Interviewer: What is the target, and where does the binder sit?

Designer: It is an acyl carrier protein from Cyanobacteriota. The site is a helix bearing hydrophobic residues and lysines, together with its neighbouring loops and a nearby tryptophan. Every structure and outcome here is computed, not measured.

Interviewer: The target sequence is: MTQDPPNNTTNKSHHTAEEIQLWLLSNIATQMGIEPDEIDIREPLDTYGLDSVQAIILIKKAEKLLGFKLSPMLLWHYPTIASLAERLAEELATSESETFQI

The starting minibinder, 93 residues long, is: SDALEDAFIGAFGDIAIDVAAEVFEEQDEDLFLDRFEVRAKKAIRAHGVKDEKAFDAYVDLGISYGKNFFEVFFPMPDKEAELERLKKKKAAR

Binder N68, in helix 3, rests against target I56 and P72 and hydrogen-bonds to K60. After N to D at position 68, does binding go down?

Designer: No, predicted binding rises sharply, and this mutant becomes the parent sequence, against which swaps are made and judged. D68 keeps the packing and forms a salt bridge with target K60, which probably outweighs repulsion from nearby E63.

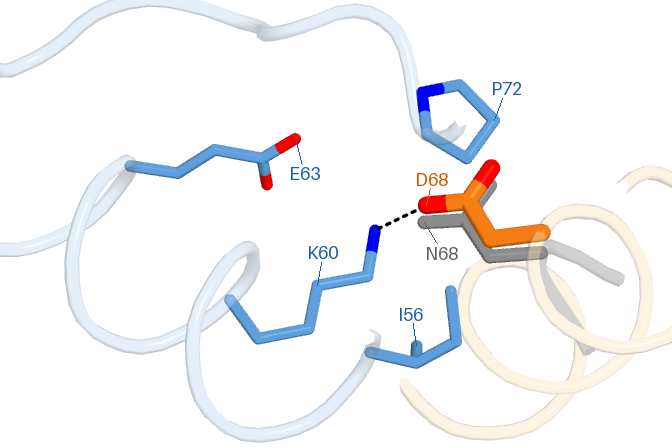
N to D at position 68, with the old side chain gray, the new one orange, and target I56, K60, E63 and P72 blue. The close-ups each come from a single predicted structure, whose polar contacts are dashed; only those that persist from model to model count as bonds in the text.

Interviewer: Binder L86, in helix 4, lies against target D51 and V53. True or false: L to D at position 86 boosts affinity.

Designer: False; predicted affinity falls steeply. D86 cannot be placed reliably, but a carboxylate would plausibly repel target D51 and suit V53 poorly.

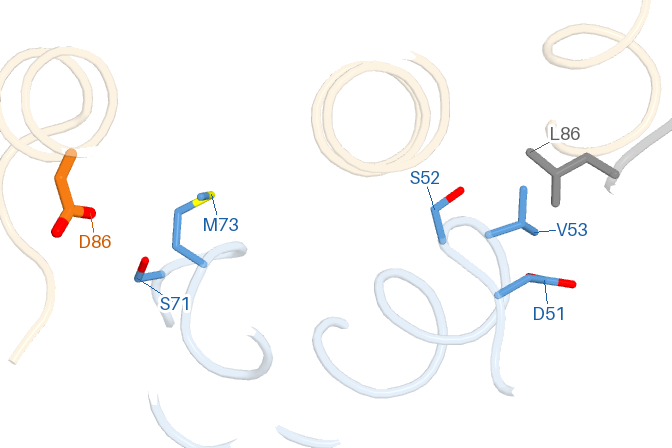
L to D at position 86, overlaid on the parent's pose, with target D51, S52 and V53.

Interviewer: What does Y in place of that same leucine, L to Y at position 86, do to the strength of the complex?

Designer: Nothing notable is predicted, so leucine stays. Y86 makes no lasting contact, and binder R85 and K89 lose their hold on the target. Binder F69 gains packing against target S52, perhaps compensating in part.

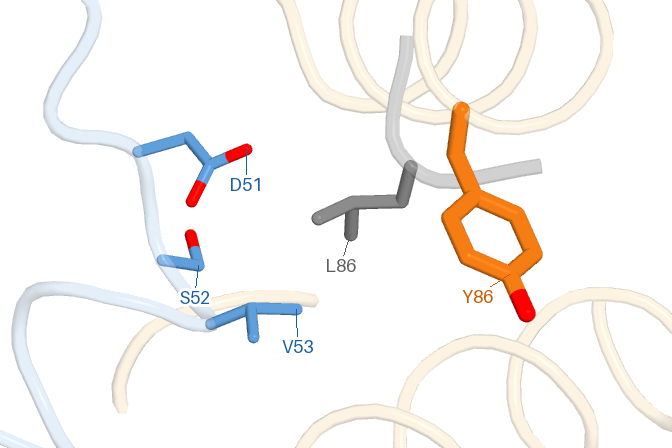
L to Y at position 86, with target D51, S52 and V53.

Interviewer: Binder D68 touches target I56 and P72 and pairs with K60. Does D to I at position 68 retain, exceed or fall short of the parent's binding?

Designer: It falls far short in the predictions. No dependable pose emerges, but isoleucine can offer target K60 neither aspartate's salt bridge nor asparagine's hydrogen bond, which is the likely cost.

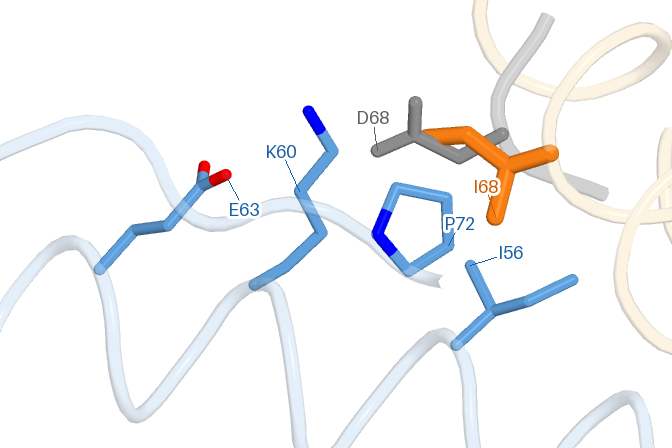
D to I at position 68, with target I56, K60, E63 and P72.

Interviewer: Back to binder L86, against target D51 and V53. Might L to H at position 86 bind more poorly?

Designer: Yes, poorer binding is expected. H86 has no stable contact; binder R85 leaves target D51, and binder K89 leaves target G49. Tyrosine loses these too without penalty, so the contacts don't explain the difference.

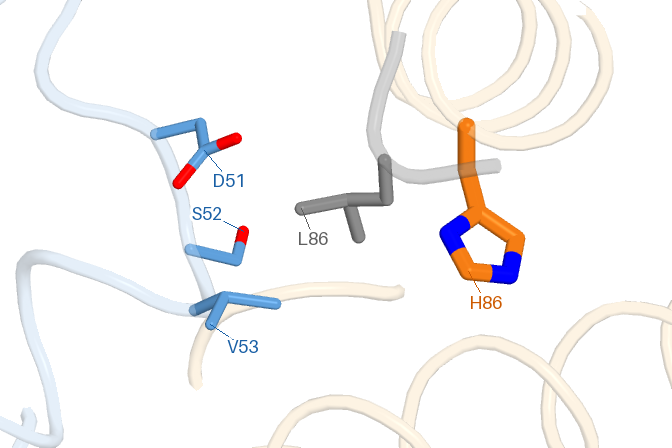
L to H at position 86, with target D51, S52 and V53.

Interviewer: Binder F69, in helix 3, covers target V53. Would F to A at position 69 strengthen the grip?

Designer: No, the modelled grip weakens greatly. A69 only grazes target I56, and although binder F73 reaches target S52 and V53, binder D68, R85 and K89 each lose contact in places. The ring probably fills space that a methyl group cannot.

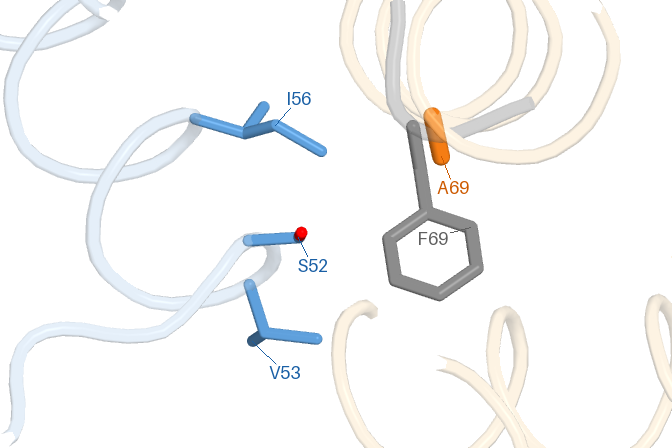
F to A at position 69, with target S52, V53 and I56.

Interviewer: Binder P75, in helix 3, has no consistent target contact. After P to A at position 75, does binding drop?

Designer: No, predicted binding goes up, making this the parent sequence. A75 brushes target M73 and W76, while binder F69, E71 and M76 gain packing on target S52, M73 and W76, respectively. Proline disrupts helical hydrogen bonding, so removing it may let the helix settle closer.

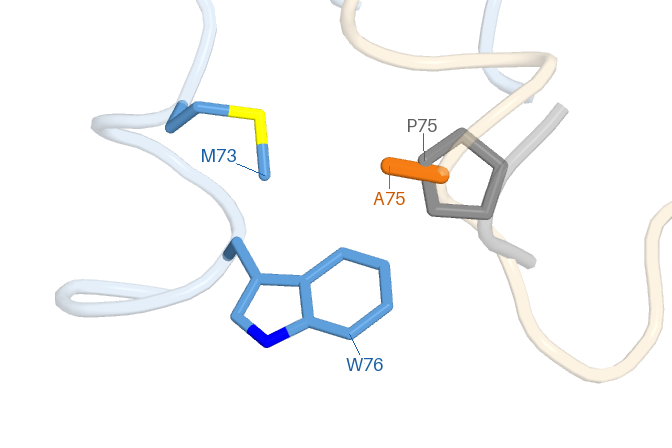
P to A at position 75, with target M73 and W76.

Interviewer: Binder V72, in helix 3, meets target I56, P72 and M73. True or false: V to F at position 72 raises affinity.

Designer: False; computed affinity stays level, and valine remains. The ring adds target S52, A55 and W76 but gives up M73. A wider footprint apparently need not be a better one.

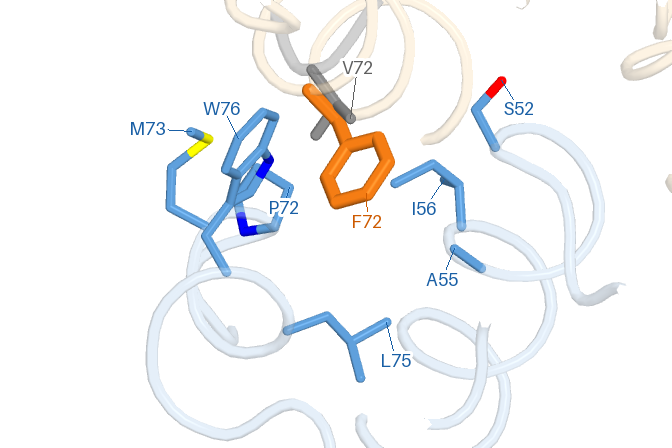
V to F at position 72, with target S52, A55, I56, P72 and W76.

Interviewer: Binder E82, in helix 4, hydrogen-bonds to the side chain and backbone of target S52, close to negatively charged D51. What does E to Q at position 82 do to the complex?

Designer: It is predicted to weaken it. Q82 holds no steady contact, and binder P77 and R85 lose packing. The carboxylate's hydrogen bonds seem worth more than relief from repulsion.

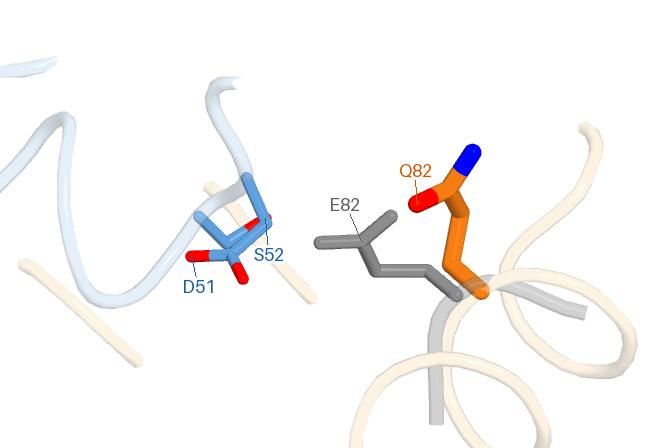
E to Q at position 82, with target D51 and S52.

Interviewer: Binder V72 still touches target I56, P72 and M73. Does V to I at position 72 match, exceed or fall short of the parent?

Designer: Its predicted binding falls short. I72 loses target M73, and binder Y65, F69 and P77 shed some packing, though A75 gains some. Perhaps added bulk on a side chain branched near the backbone fits awkwardly where a flat ring can reach outward.

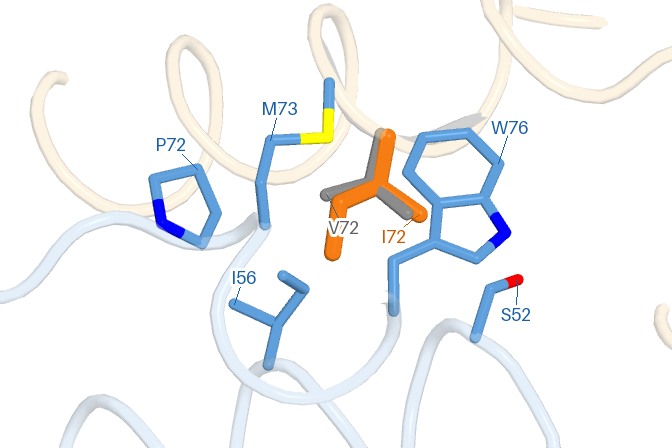
V to I at position 72, with target I56, P72 and M73.

Interviewer: Binder I9, in helix 1, leans on target I57. Might I to L at position 9 bind more poorly?

Designer: No, it is expected to bind better, and it becomes the parent sequence. L9 reaches target K60 and K61 as well as I57, and binder D6 gains a salt bridge with target K61. Leucine's shape likely fits better along the lysines' hydrocarbon stems.

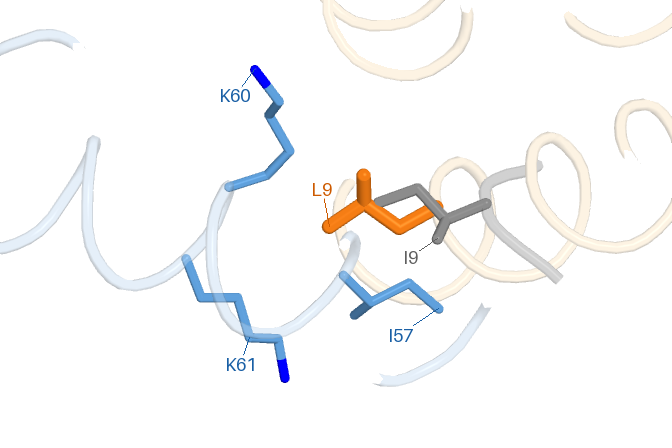
I to L at position 9, with target I57, K60 and K61.

Interviewer: With that leucine against target I57, K60 and K61, would L to Y at position 9 tighten the grip?

Designer: No, modelled binding stays roughly where it is, so leucine is kept. Tyrosine touches the same residues, presumably supplying comparable nonpolar surface.

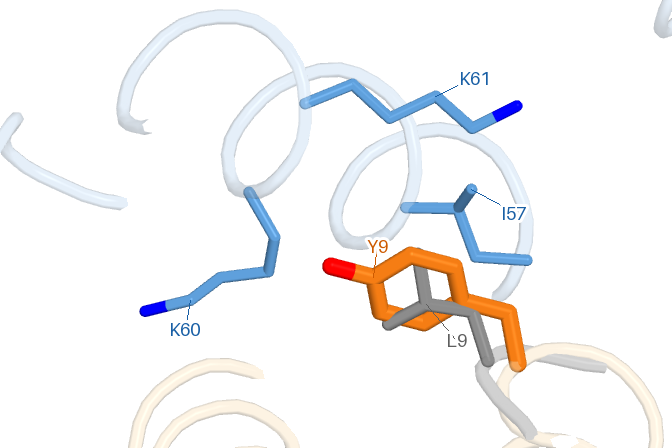
L to Y at position 9, with target I57, K60 and K61.

Interviewer: In this parent, binder V72 touches target I56 and P72. After V to F at position 72 here, does binding go down?

Designer: No, it is predicted to stay level. The ring again adds target S52, A55 and W76 without evident benefit, and is not carried forward.

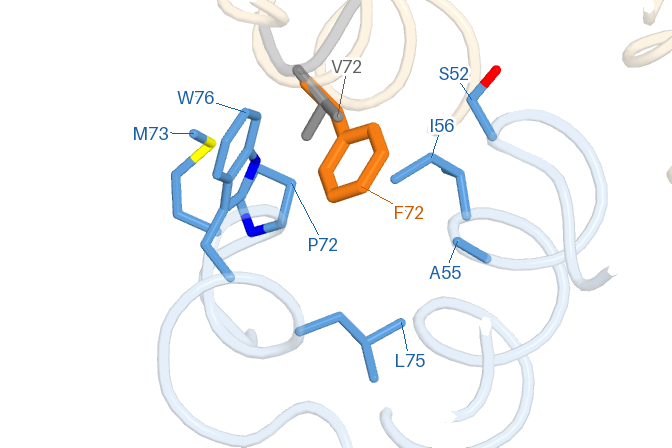
V to F at position 72, with target S52, A55, I56, P72 and W76.

Interviewer: Binder R85, in helix 4, lies on target D51 and hydrogen-bonds to the backbone of L50. True or false: R to G at position 85 boosts affinity.

Designer: False; predicted affinity is about the same. Glycine loses both contacts, suggesting they contribute little, but arginine stays.

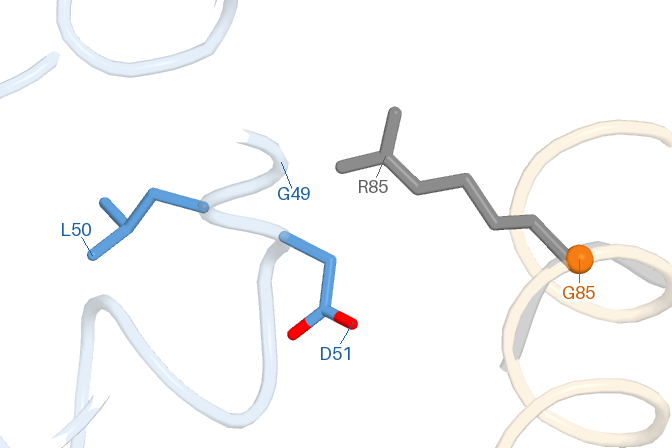
R to G at position 85, with target G49, L50 and D51.

Interviewer: What does V to Y at position 72, replacing the valine against target I56 and P72, do to the complex?

Designer: Nothing notable to its computed strength, so valine stays. Y72 spreads over target S52, A55, I56, M73 and W76, hydrogen-bonding to W76. It leaves target P72, and binder D68 slips off target I56, possibly cancelling the gains.

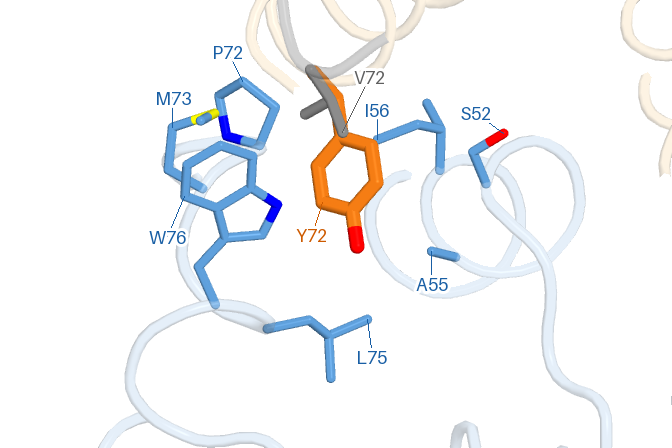
V to Y at position 72, with target S52, A55, I56, M73 and W76.

Interviewer: Binder E71, in helix 3, rests on target M73. Does E to D at position 71 retain, exceed or fall short of the parent's binding?

Designer: It retains it in the predictions, and the parent stands. The shorter aspartate only skims target M73, so that contact seems minor.

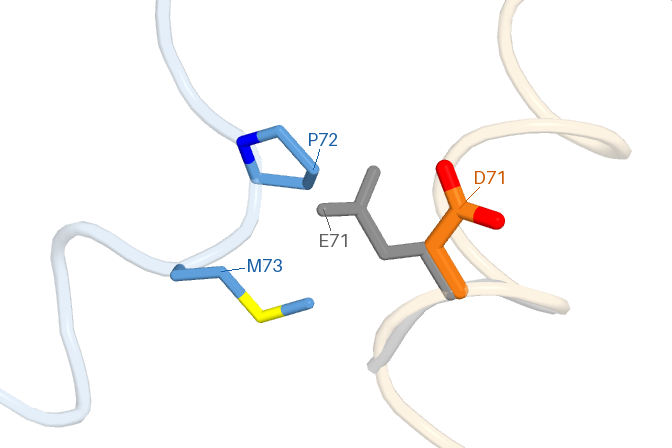
E to D at position 71, with target P72 and M73.

Interviewer: Binder I17, in helix 1, touches target V53. Might I to L at position 17 bind more poorly?

Designer: No, similar binding is expected, and isoleucine remains. L17 makes no persistent contact, which suggests a peripheral position.

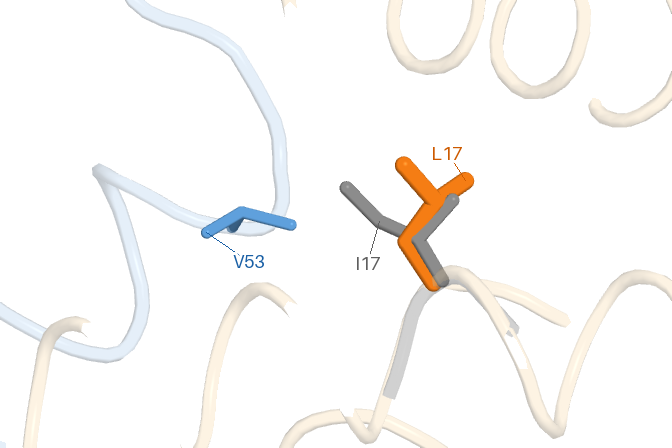
I to L at position 17, with target V53.

Interviewer: Would E to L at position 71, replacing the glutamate on target M73, strengthen the grip?

Designer: No, predicted binding hardly moves, so glutamate stays. L71 grazes target P72 and M73, and binder L9 loses target K61. The charge at 71 appears dispensable.

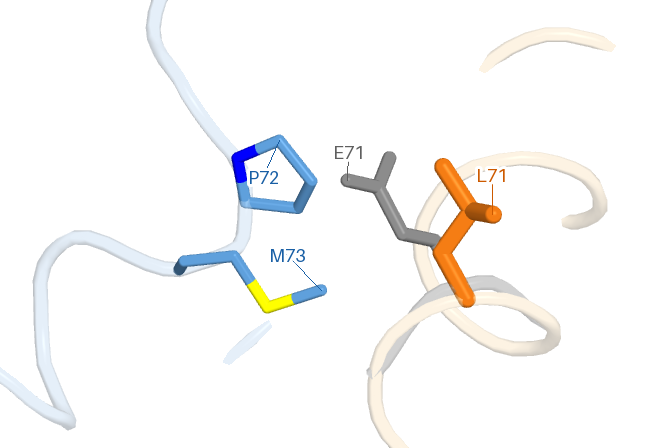
E to L at position 71, with target P72 and M73.

Interviewer: Binder L9 sits against target I57, K60 and K61. After L to R at position 9, does binding go down?

Designer: Yes, predicted binding goes down. R9 keeps target I57 and K61 but loses K60. Unlike leucine or tyrosine, it brings a positive charge, which the lysines probably repel.

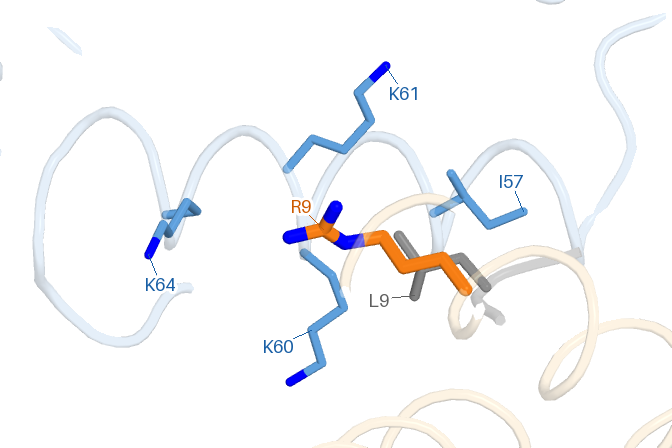
L to R at position 9, with target I57, K60, K61 and K64.

Interviewer: Which design ranks best overall?

Designer: The one combining N to D at position 68, P to A at position 75 and I to L at position 9. It is predicted to bind far better than the start, with a confidently modelled interface. Its sequence is: SDALEDAFLGAFGDIAIDVAAEVFEEQDEDLFLDRFEVRAKKAIRAHGVKDEKAFDAYVDLGISYGKDFFEVFFAMPDKEAELERLKKKKAAR

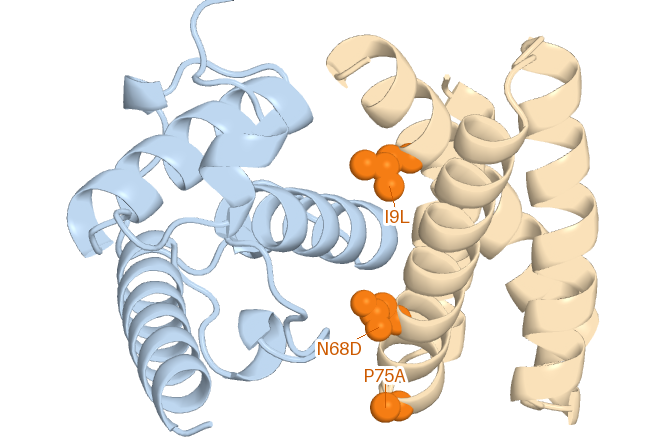
The final complex, with the target pale blue, the binder pale orange, and side chains that differ from the start as orange spheres.

Interviewer: So what does this target want from a binder?

Designer: The predictions favor a hydrophobic centre flanked by acidic side chains. On the binder, that means a large ring at 69 over target V53, aspartate at 68 facing target K60, and glutamate at 82 hydrogen-bonding to target S52. Binder D2, E5 and D6 also pair with target lysines, though no swap tests them.

They favor leucine or tyrosine at binder positions 9 and 86, alanine over proline at 75, and valine or an aromatic ring at 72. Positions 17, 71 and 85 tolerate the swaps tried. They argue most strongly against aspartate at 86, isoleucine at 68 and alanine at 69, and also against arginine at 9, isoleucine at 72, glutamine at 82 and histidine at 86.